The binder, an antibody Fv, covers a surface of a type II toxin-antitoxin system PemK/MazF family toxin that is made mostly of loops, along with an acidic stretch of helix.

Target: MDLQRYDVIKAKIKYQGEGSVQTKERPYVIVSNPIGTKHATIITVMPLTSKIKKTNMPVHGCLEANGENGLQLYSMVMGEQIITISKTEVMEKLGTIICKEDRRMIDQTCFNGLFFGTGYRLEEGTTCI

Starting binder: VH: QVQLQESGPGLVKPSETLSLTCTVSGFSIIGGEWHWVRQAPGKGLEWLGVIYNLGNTEYNTPFTSRLTISVDTSKNQFSLKLSSVTAADTAVYYCARNRHGGFIHWGQGTLVTVSS VL: EIVLTQSPDFQSVTPKEKVTITCRASQSVGTNLHWYQQKPDQSPKLLIKHASTLESGIPSRFSGSGSGTDFTLTINSLEAEDAATYYCQQSGESPLTFGQGTKLEIK

Folding the sequences together gives this model.
């Protein structure tokens, strides 16, 4: 399966830890850099949920469902729940985020999930690649 | 493309319930984020609340006891009910689609006058 | 609740001049600050999103800048059609709030 950054995928991650990390089948967006995503056996992803809460948090972003991204419902991406998975855990590719504004939101949410409160900023016009 | 159109009575008596419907075309209502915003004559814009695809809502603080926003997915519509209205509720009411925090699509607005 | 204070409330300006409108937030909103134009009897129209990103179809004479609490909308060469009321709006925190508006008129 050919995977790239900004792909929306379905996966079931069986994690037995504590906290709010979901273990059921759900959509994820790929946020690992393009070179690693193409060549590595692992990818870094952010989960999506249709159970919308706290939409104005820096670590959350919202994504509309459309035919390009393959989502069925208005969804929230959760930058505080970034995980690395094996490509073998990907069940299905639902689509790809094409819209530039959505990609910018994904990049900012990913950055905030790791760097919020550190004093670092994502430079304007520059994105995580 | 995506269009929003408000409909409902333009005149409401004091103490009654203001009821409006927004019809969405060109986009599935379950795919988006749907808001109500109002503007009293000669005044600024005031956010009222939002409804999401699963029917969960968030209301601006002054309206939490009087405001109900609902969705009808079969008609691709969402609605506003504001109870116990007074003259202070006279305004142009807009439905709007929000994307990433900004209101990218607006209805044309409908004036609702609260008067006996 | 985050209060947005615009300045000035009103400005009468000569065509072709540069116009600046400021918006100050009572708390940081990061870059979650958006600008709207509203002409009489019309719906608001999104101009600038996320402080500095020009909305599609908006003339390049419009630009936005700022982050945190201090934001500026700039019109670099005012046209007659730019006479309108301008609003800032924050999305950094619920409830969503608007500035009080800035009315621009042409001299």
């Amino acid at each position: 399966m050919d995977l790239q950054r900004y792909d929306v995928i379905k996966a079931k991650i069986k994690y037995q830890g504590e906290g709010s990390v979901q273990t059921k089948e759900r959509p994820y967006v790929i946020v690992s850099n393009p070179i690693g995503t193409k060549h590595a056996t692992i990818i870094t992803v952010m989960p999506l949920t249709s159970k919308i809460k706290k939409t104005n948090m820096p670590v959350h972003g919202c994504l509309e469902a459309n035919g390009e991204n393959g989502l069925q419902l208005y969804s929230m991406v959760m930058g505080e729940q970034i995980i690395t998975i094996s490509k073998t855990e990907v069940m299905e590719k639902l689509g790809t985020i094409i819209c530039k504004e959505d990609r910018r939101m994904i990049d900012q949410t990913c950055f905030n999930g790791l760097f919020f409160g550190t004093g670092y900023r994502l430079e304007e016009g520059t994105t995580c690649i | 493309q995506v269009q929003l159109q408000e409909s409902g009575p333009g005149l409401v008596k004091p103490s009654e319930t203001l009821s409006l419907t927004c019809t969405v075309s060109g986009f599935s209502i379950i795919g988006g984020e749907w808001h109500w915003v109002r503007q009293a004559p000669g005044k600024g814009l005031e956010w009222l609340g939002v409804i999401y695809n699963l029917g969960n809502t968030e209301y601006n603080t002054p309206f939490t006891s009087r405001l109900t926003i609902s969705v009808d997915t079969s008609k691709n519509q969402f609605s506003l009910k504001l109870s116990s209205v007074t003259a202070a509720d006279t305004a142009v009411y807009y439905c709007a689609r929000n994307r990433h925090g900004g209101f990218i699509h607006w209805g044309q607005g409908t004036l609702v006058t609260v008067s006996s | 609740e985050i209060v947005l204070t615009q300045s000035p409330d009103f400005q009468s300006v000569t065509p072709k001049e540069k116009v600046t409108i400021t918006c100050r937030a009572s708390q940081s909103v990061g870059t979650n600050l958006h600008w709207y134009q509203q002409k009489p009897d019309q719906s608001p129209k999104l101009l600038i999103k996320h402080a500095s990103t020009l909305e599609s179809g908006i003339p390049s004479r419009f630009s936005g800048s700022g982050s945190g609490t201090d934001f500026t909308l700039t019109i670099n060469s005012l046209e007659a059609e730019d006479a309108a009321t301008y609003y800032c709006q924050q999305s950094g925190e619920s409830p969503l709030t608007f500035g009080q508006g800035t009315k621009l008129e042409i001299k």

All structures and binding outcomes here are computed, not measured. HC and LC mark the binder's heavy and light chains, each numbered sequentially. Each mutant is compared with the parent, the best design so far.

## Mutant 1

Is HC p.Asn53Phe deleterious to binding of the target?

Prediction: Yes, strongly deleterious. In CDR-H2, HC Asn53 rests against target Tyr74. With phenylalanine there, no reliable binding arrangement emerges, perhaps because the ring is too large for the space.

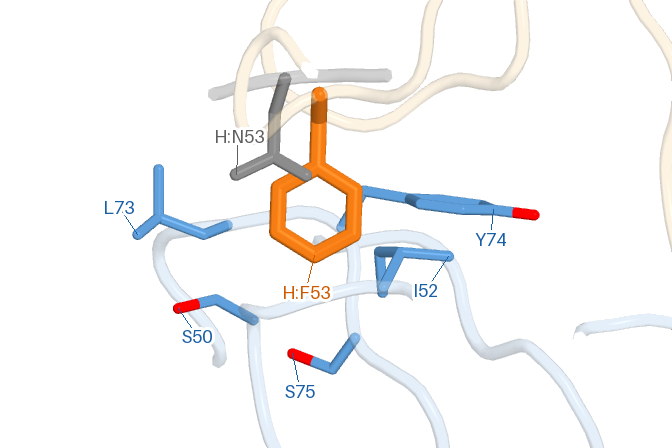
HC p.Asn53Phe overlaid on the parent's pose near target Ser50 and Tyr74, with the old side chain gray, the new one orange and target residues blue. Throughout, dashed lines are the polar contacts of just the one model drawn; the discussion ignores those that don't recur across predictions.

## Mutant 2

Does HC p.Glu33Val improve, impair or maintain binding?

Prediction: It likely impairs binding greatly. HC Glu33, in CDR-H1, lies against target Tyr74 and hydrogen-bonds to it. Valine's short, nonpolar side chain cannot make that bond, which may be why the binder's placement becomes uncertain.

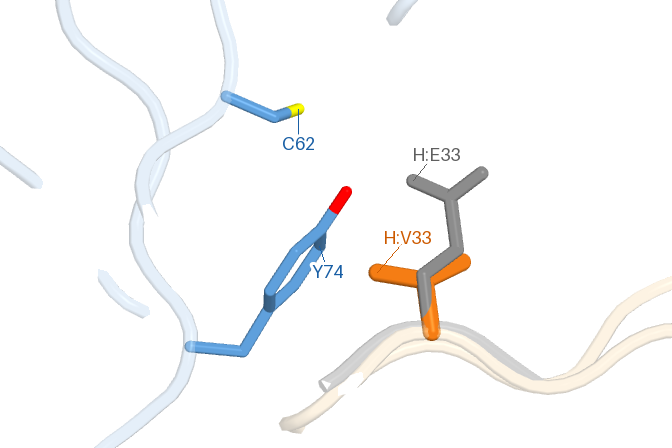
HC p.Glu33Val overlaid on the parent's pose, with target Cys62 and Tyr74.

## Mutant 3

If we introduce HC p.Gly31Phe and HC p.Gly32Ile, should we expect the binder to improve?

Prediction: No, expect a steep decline. HC Gly31 shares a backbone hydrogen bond with target Ala65, and HC Gly32 grazes target Glu64 and Tyr74. The mutant has no dependable fit. Bulky side chains may crowd this close approach of CDR-H1, though neither edit is tested alone.

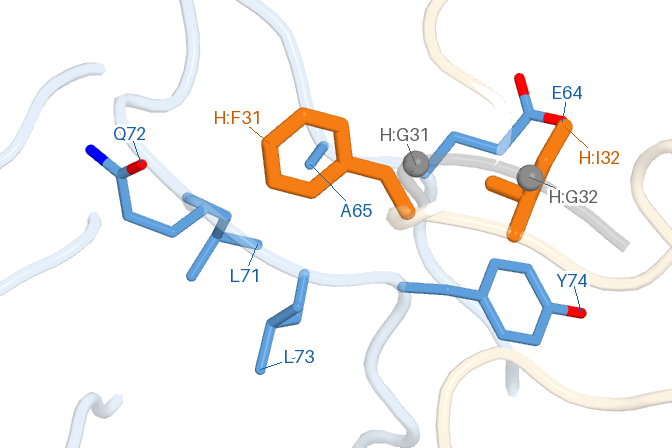
HC p.Gly31Phe and HC p.Gly32Ile overlaid on the parent's pose near target Glu64, Ala65 and Tyr74.

## Mutant 4

Is LC p.Gly92Gln deleterious to binding?

Prediction: Yes, deleterious. LC Gly92, in CDR-L3, only brushes target Asn56, yet glutamine leaves the binding geometry in doubt. So faint a contact does not explain the decline.

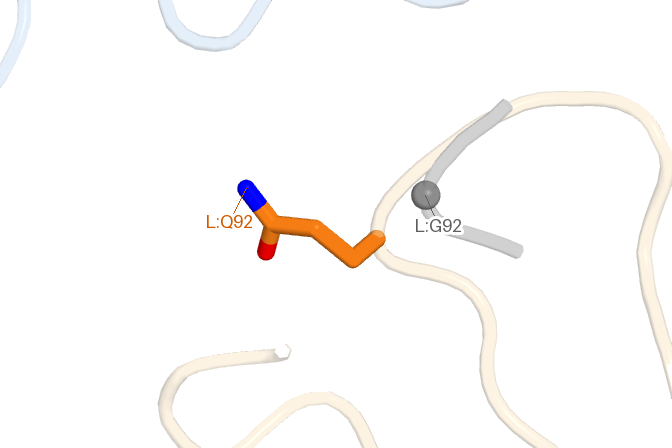
LC p.Gly92Gln, with no target residue near enough to draw.

## Mutant 5

Do HC p.Phe27Pro and HC p.Asn53Glu together improve, impair or maintain binding?

Prediction: They likely impair it severely. HC Phe27, in CDR-H1, leans on target Glu64, and HC Asn53 on target Tyr74. The mutant cannot be placed reliably. Proline may distort its loop, and glutamate adds length and charge, so either could be responsible.

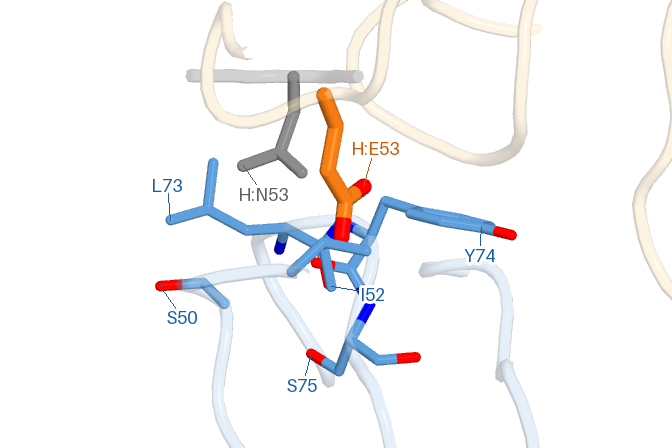
HC p.Asn53Glu overlaid on the parent's pose near target Ser50 and Tyr74.

## Mutant 6

Should we expect HC p.Glu33Phe to improve the binder?

Prediction: No, expect a large decline. A ring could in principle stack on target Tyr74, but no convincing complex forms. Small and large nonpolar replacements both fare badly, suggesting that the polar contact from HC Glu33 matters.

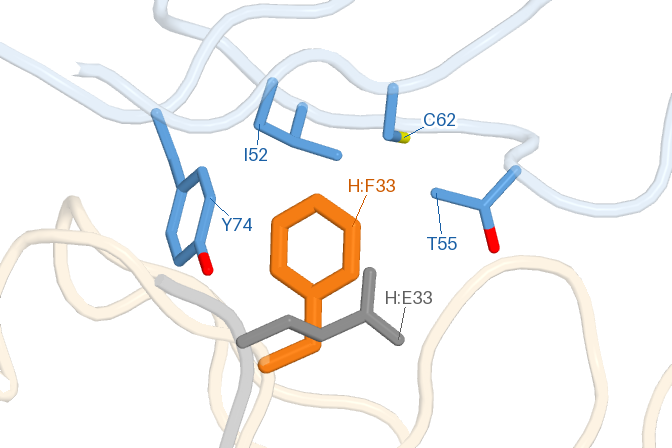
HC p.Glu33Phe with target Ile52, Thr55, Cys62 and Tyr74.

## Mutant 7

Is the pair HC p.Gly31Thr and HC p.Arg99Tyr deleterious to binding?

Prediction: Yes, highly deleterious. HC Arg99, in CDR-H3, forms salt bridges with target Glu64 and Asp102, which tyrosine cannot replace. Threonine may also disturb the backbone bond from HC Gly31 to target Ala65. The mutant's fit is unresolved, and the two effects cannot be separated.

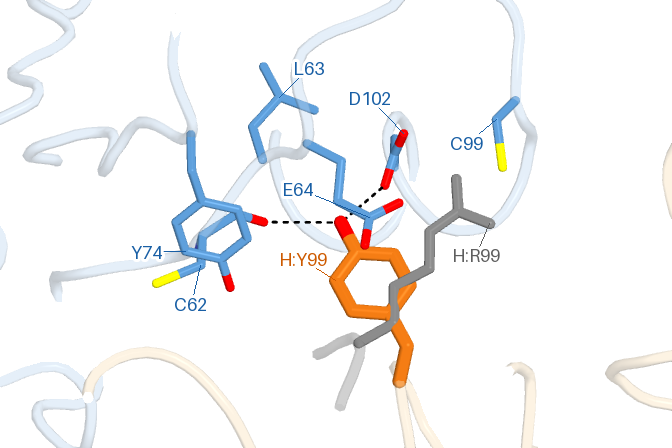
HC p.Arg99Tyr near target Glu64, Cys99 and Asp102.

## Mutant 8

Do HC p.Gly102Ala and LC p.Glu93Asp together improve, impair or maintain binding?

Prediction: They likely improve it, and both enter the parent. HC position 102, in CDR-H3, has no consistent target contact before or after. LC position 93, in CDR-L3, skims target Asn56 with either acid. These contacts do not explain the gain. Alanine might steady its loop, but neither edit can be credited alone.

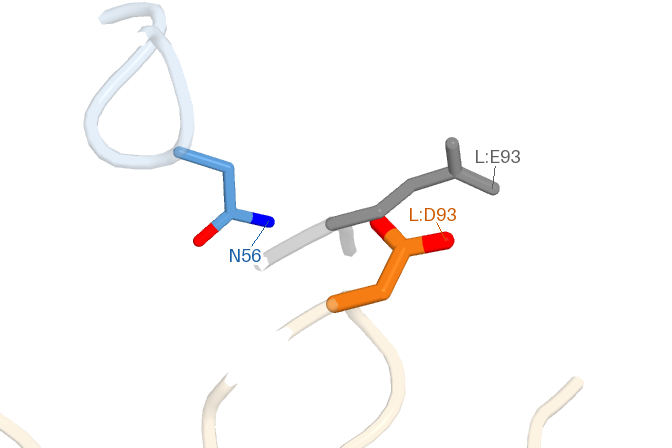
LC p.Glu93Asp beside target Asn56.

## Mutant 9

If we introduce HC p.Tyr52Phe, should we expect improvement?

Prediction: No, expect no meaningful change, so the parent keeps tyrosine. Either ring at this CDR-H2 position nestles against target Ile52, Thr55 and Tyr74, although in the mutant HC Leu54 loses contact with target Ser50. The hydroxyl appears dispensable here.

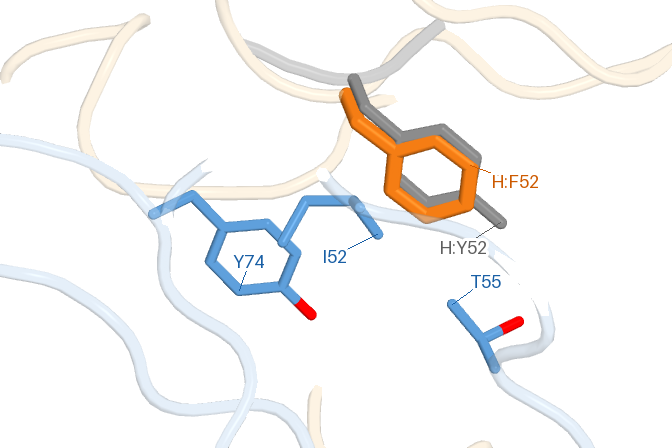
HC p.Tyr52Phe with target Ile52, Thr55 and Tyr74.

## Mutant 10

Is HC p.Gly32Ala deleterious to binding?

Prediction: No, it is advantageous and is carried forward. Where glycine hardly reaches target Glu64 and Tyr74, alanine sits against Glu64. A methyl group seems to fill a small gap, which the isoleucine of mutant 3 may overfill.

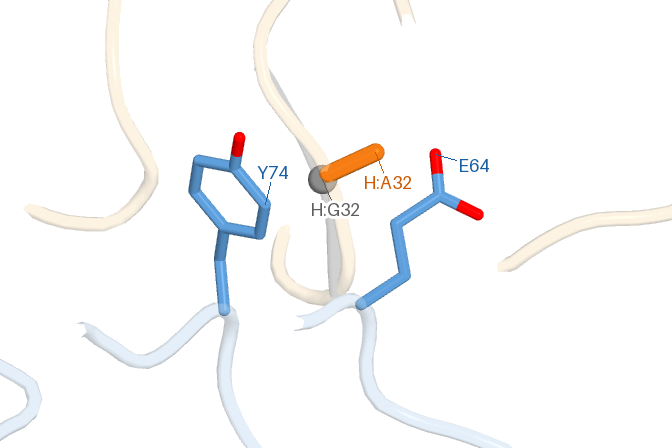
HC p.Gly32Ala with target Glu64 and Tyr74.

## Mutant 11

Does HC p.Tyr52Glu improve, impair or maintain binding?

Prediction: It likely impairs binding sharply. Glutamate still meets target Tyr74 but gives up the ring's contacts with target Ile52 and Thr55. HC Asn53 also loses its hydrogen bond to the backbone of target Ser50. Since phenylalanine is tolerated, this patch probably needs a broad, nonpolar face.

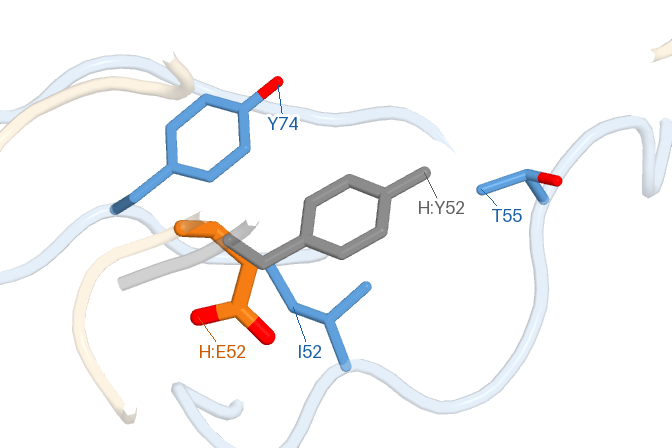
HC p.Tyr52Glu with target Ile52, Thr55 and Tyr74.

## Mutant 12

Should we expect HC p.Arg99Asn to improve the binder?

Prediction: No, expect a major decline. HC Arg99 lies along target Glu64 and pairs with both it and target Asp102. Short, neutral asparagine yields no trustworthy complex. In keeping with mutant 7, these acids seem to need a long, positive partner.

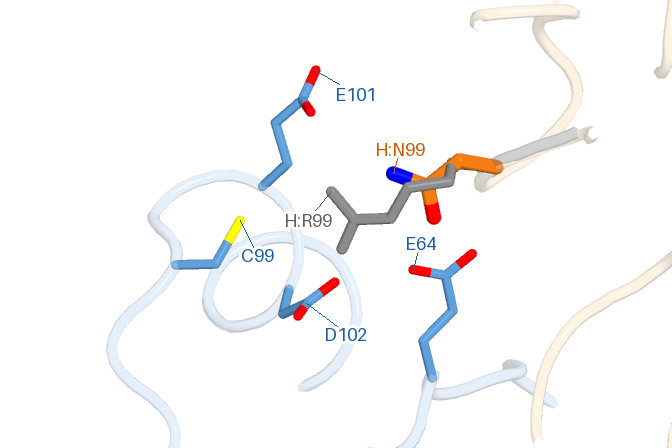
HC p.Arg99Asn overlaid on the parent's pose near target Glu64, Glu101 and Asp102.

## Mutant 13

Is combining HC p.Glu33Tyr with HC p.Asn53Val deleterious to binding?

Prediction: Yes, severely deleterious. In the parent, both residues touch target Tyr74. HC Glu33 hydrogen-bonds to it, and HC Asn53 bonds to the target backbone at Ser50 and Tyr74. Disrupting this network plausibly explains the mutant's uncertain placement, though each edit's share is unknown.

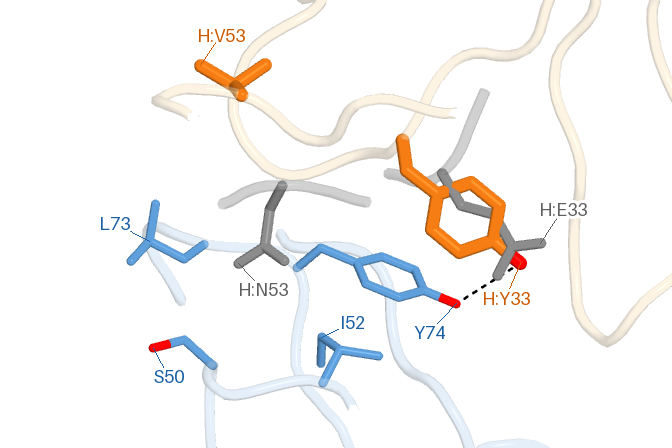
HC p.Glu33Tyr and HC p.Asn53Val near target Ser50, Ile52 and Tyr74.

## Mutant 14

Does HC p.Leu54Ile improve, impair or maintain binding?

Prediction: It likely improves binding, and the edit is kept. HC Leu54, in CDR-H2, rests on target Ser50, whereas isoleucine makes no lasting target contact. HC Asn53 also stops pressing against target Tyr74. These lost contacts do not account for the gain.

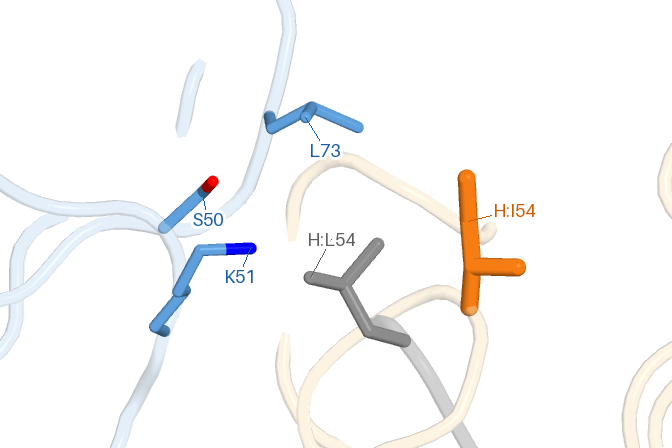
HC p.Leu54Ile with target Ser50, Lys51 and Leu73.

## What the predictions favor

The best design is mutant 14, which carries HC p.Gly32Ala, HC p.Leu54Ile, HC p.Gly102Ala and LC p.Glu93Asp. It is predicted to bind far better than the start, with a confidently modelled interface.

Its sequence: VH: QVQLQESGPGLVKPSETLSLTCTVSGFSIIGAEWHWVRQAPGKGLEWLGVIYNIGNTEYNTPFTSRLTISVDTSKNQFSLKLSSVTAADTAVYYCARNRHGAFIHWGQGTLVTVSS VL: EIVLTQSPDFQSVTPKEKVTITCRASQSVGTNLHWYQQKPDQSPKLLIKHASTLESGIPSRFSGSGSGTDFTLTINSLEAEDAATYYCQQSGDSPLTFGQGTKLEIK

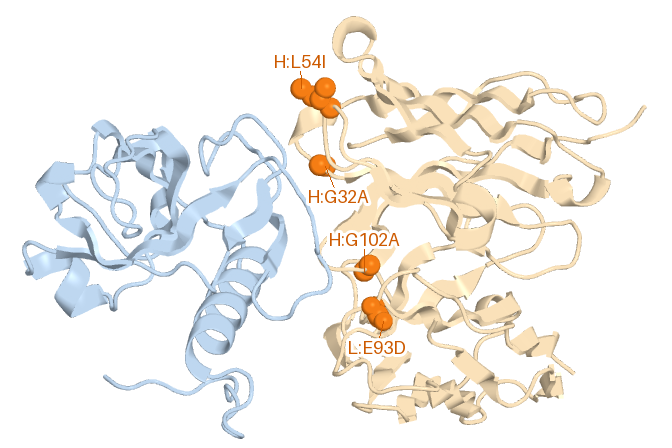
The final complex, with the target pale blue, the binder pale orange and side chains that differ from the start as orange spheres.

The predictions favor positive side chains facing the target's acids. In the final model, HC Arg99 bridges target Glu64, Glu101 and Asp102, supported by HC Arg97 at Glu64 and LC Lys49 at Glu101. HC His100 hydrogen-bonds to target Asp102 and lies against target Glu101 and Met105. Of these binder residues, only HC Arg99 is tested by an edit.

Around target Tyr74, they favor an aromatic ring at HC position 52, with the polar HC Glu33 and HC Asn53 retained. CDR-H1 makes backbone bonds from HC Ile30 to target Tyr74 and from HC Gly31 to target Ala65, and fares best with glycine at 31 and alanine at 32. HC Ile54 is also favored, for unclear reasons, as is the pairing of HC Ala102 with LC Asp93, which hydrogen-bonds to target Asn56 in the final model.

The predictions argue against bulk at HC positions 31 and 32 together, nonpolar replacements at HC 33 or 53, an acid at HC 52, a neutral residue at HC 99 and glutamine at LC 92.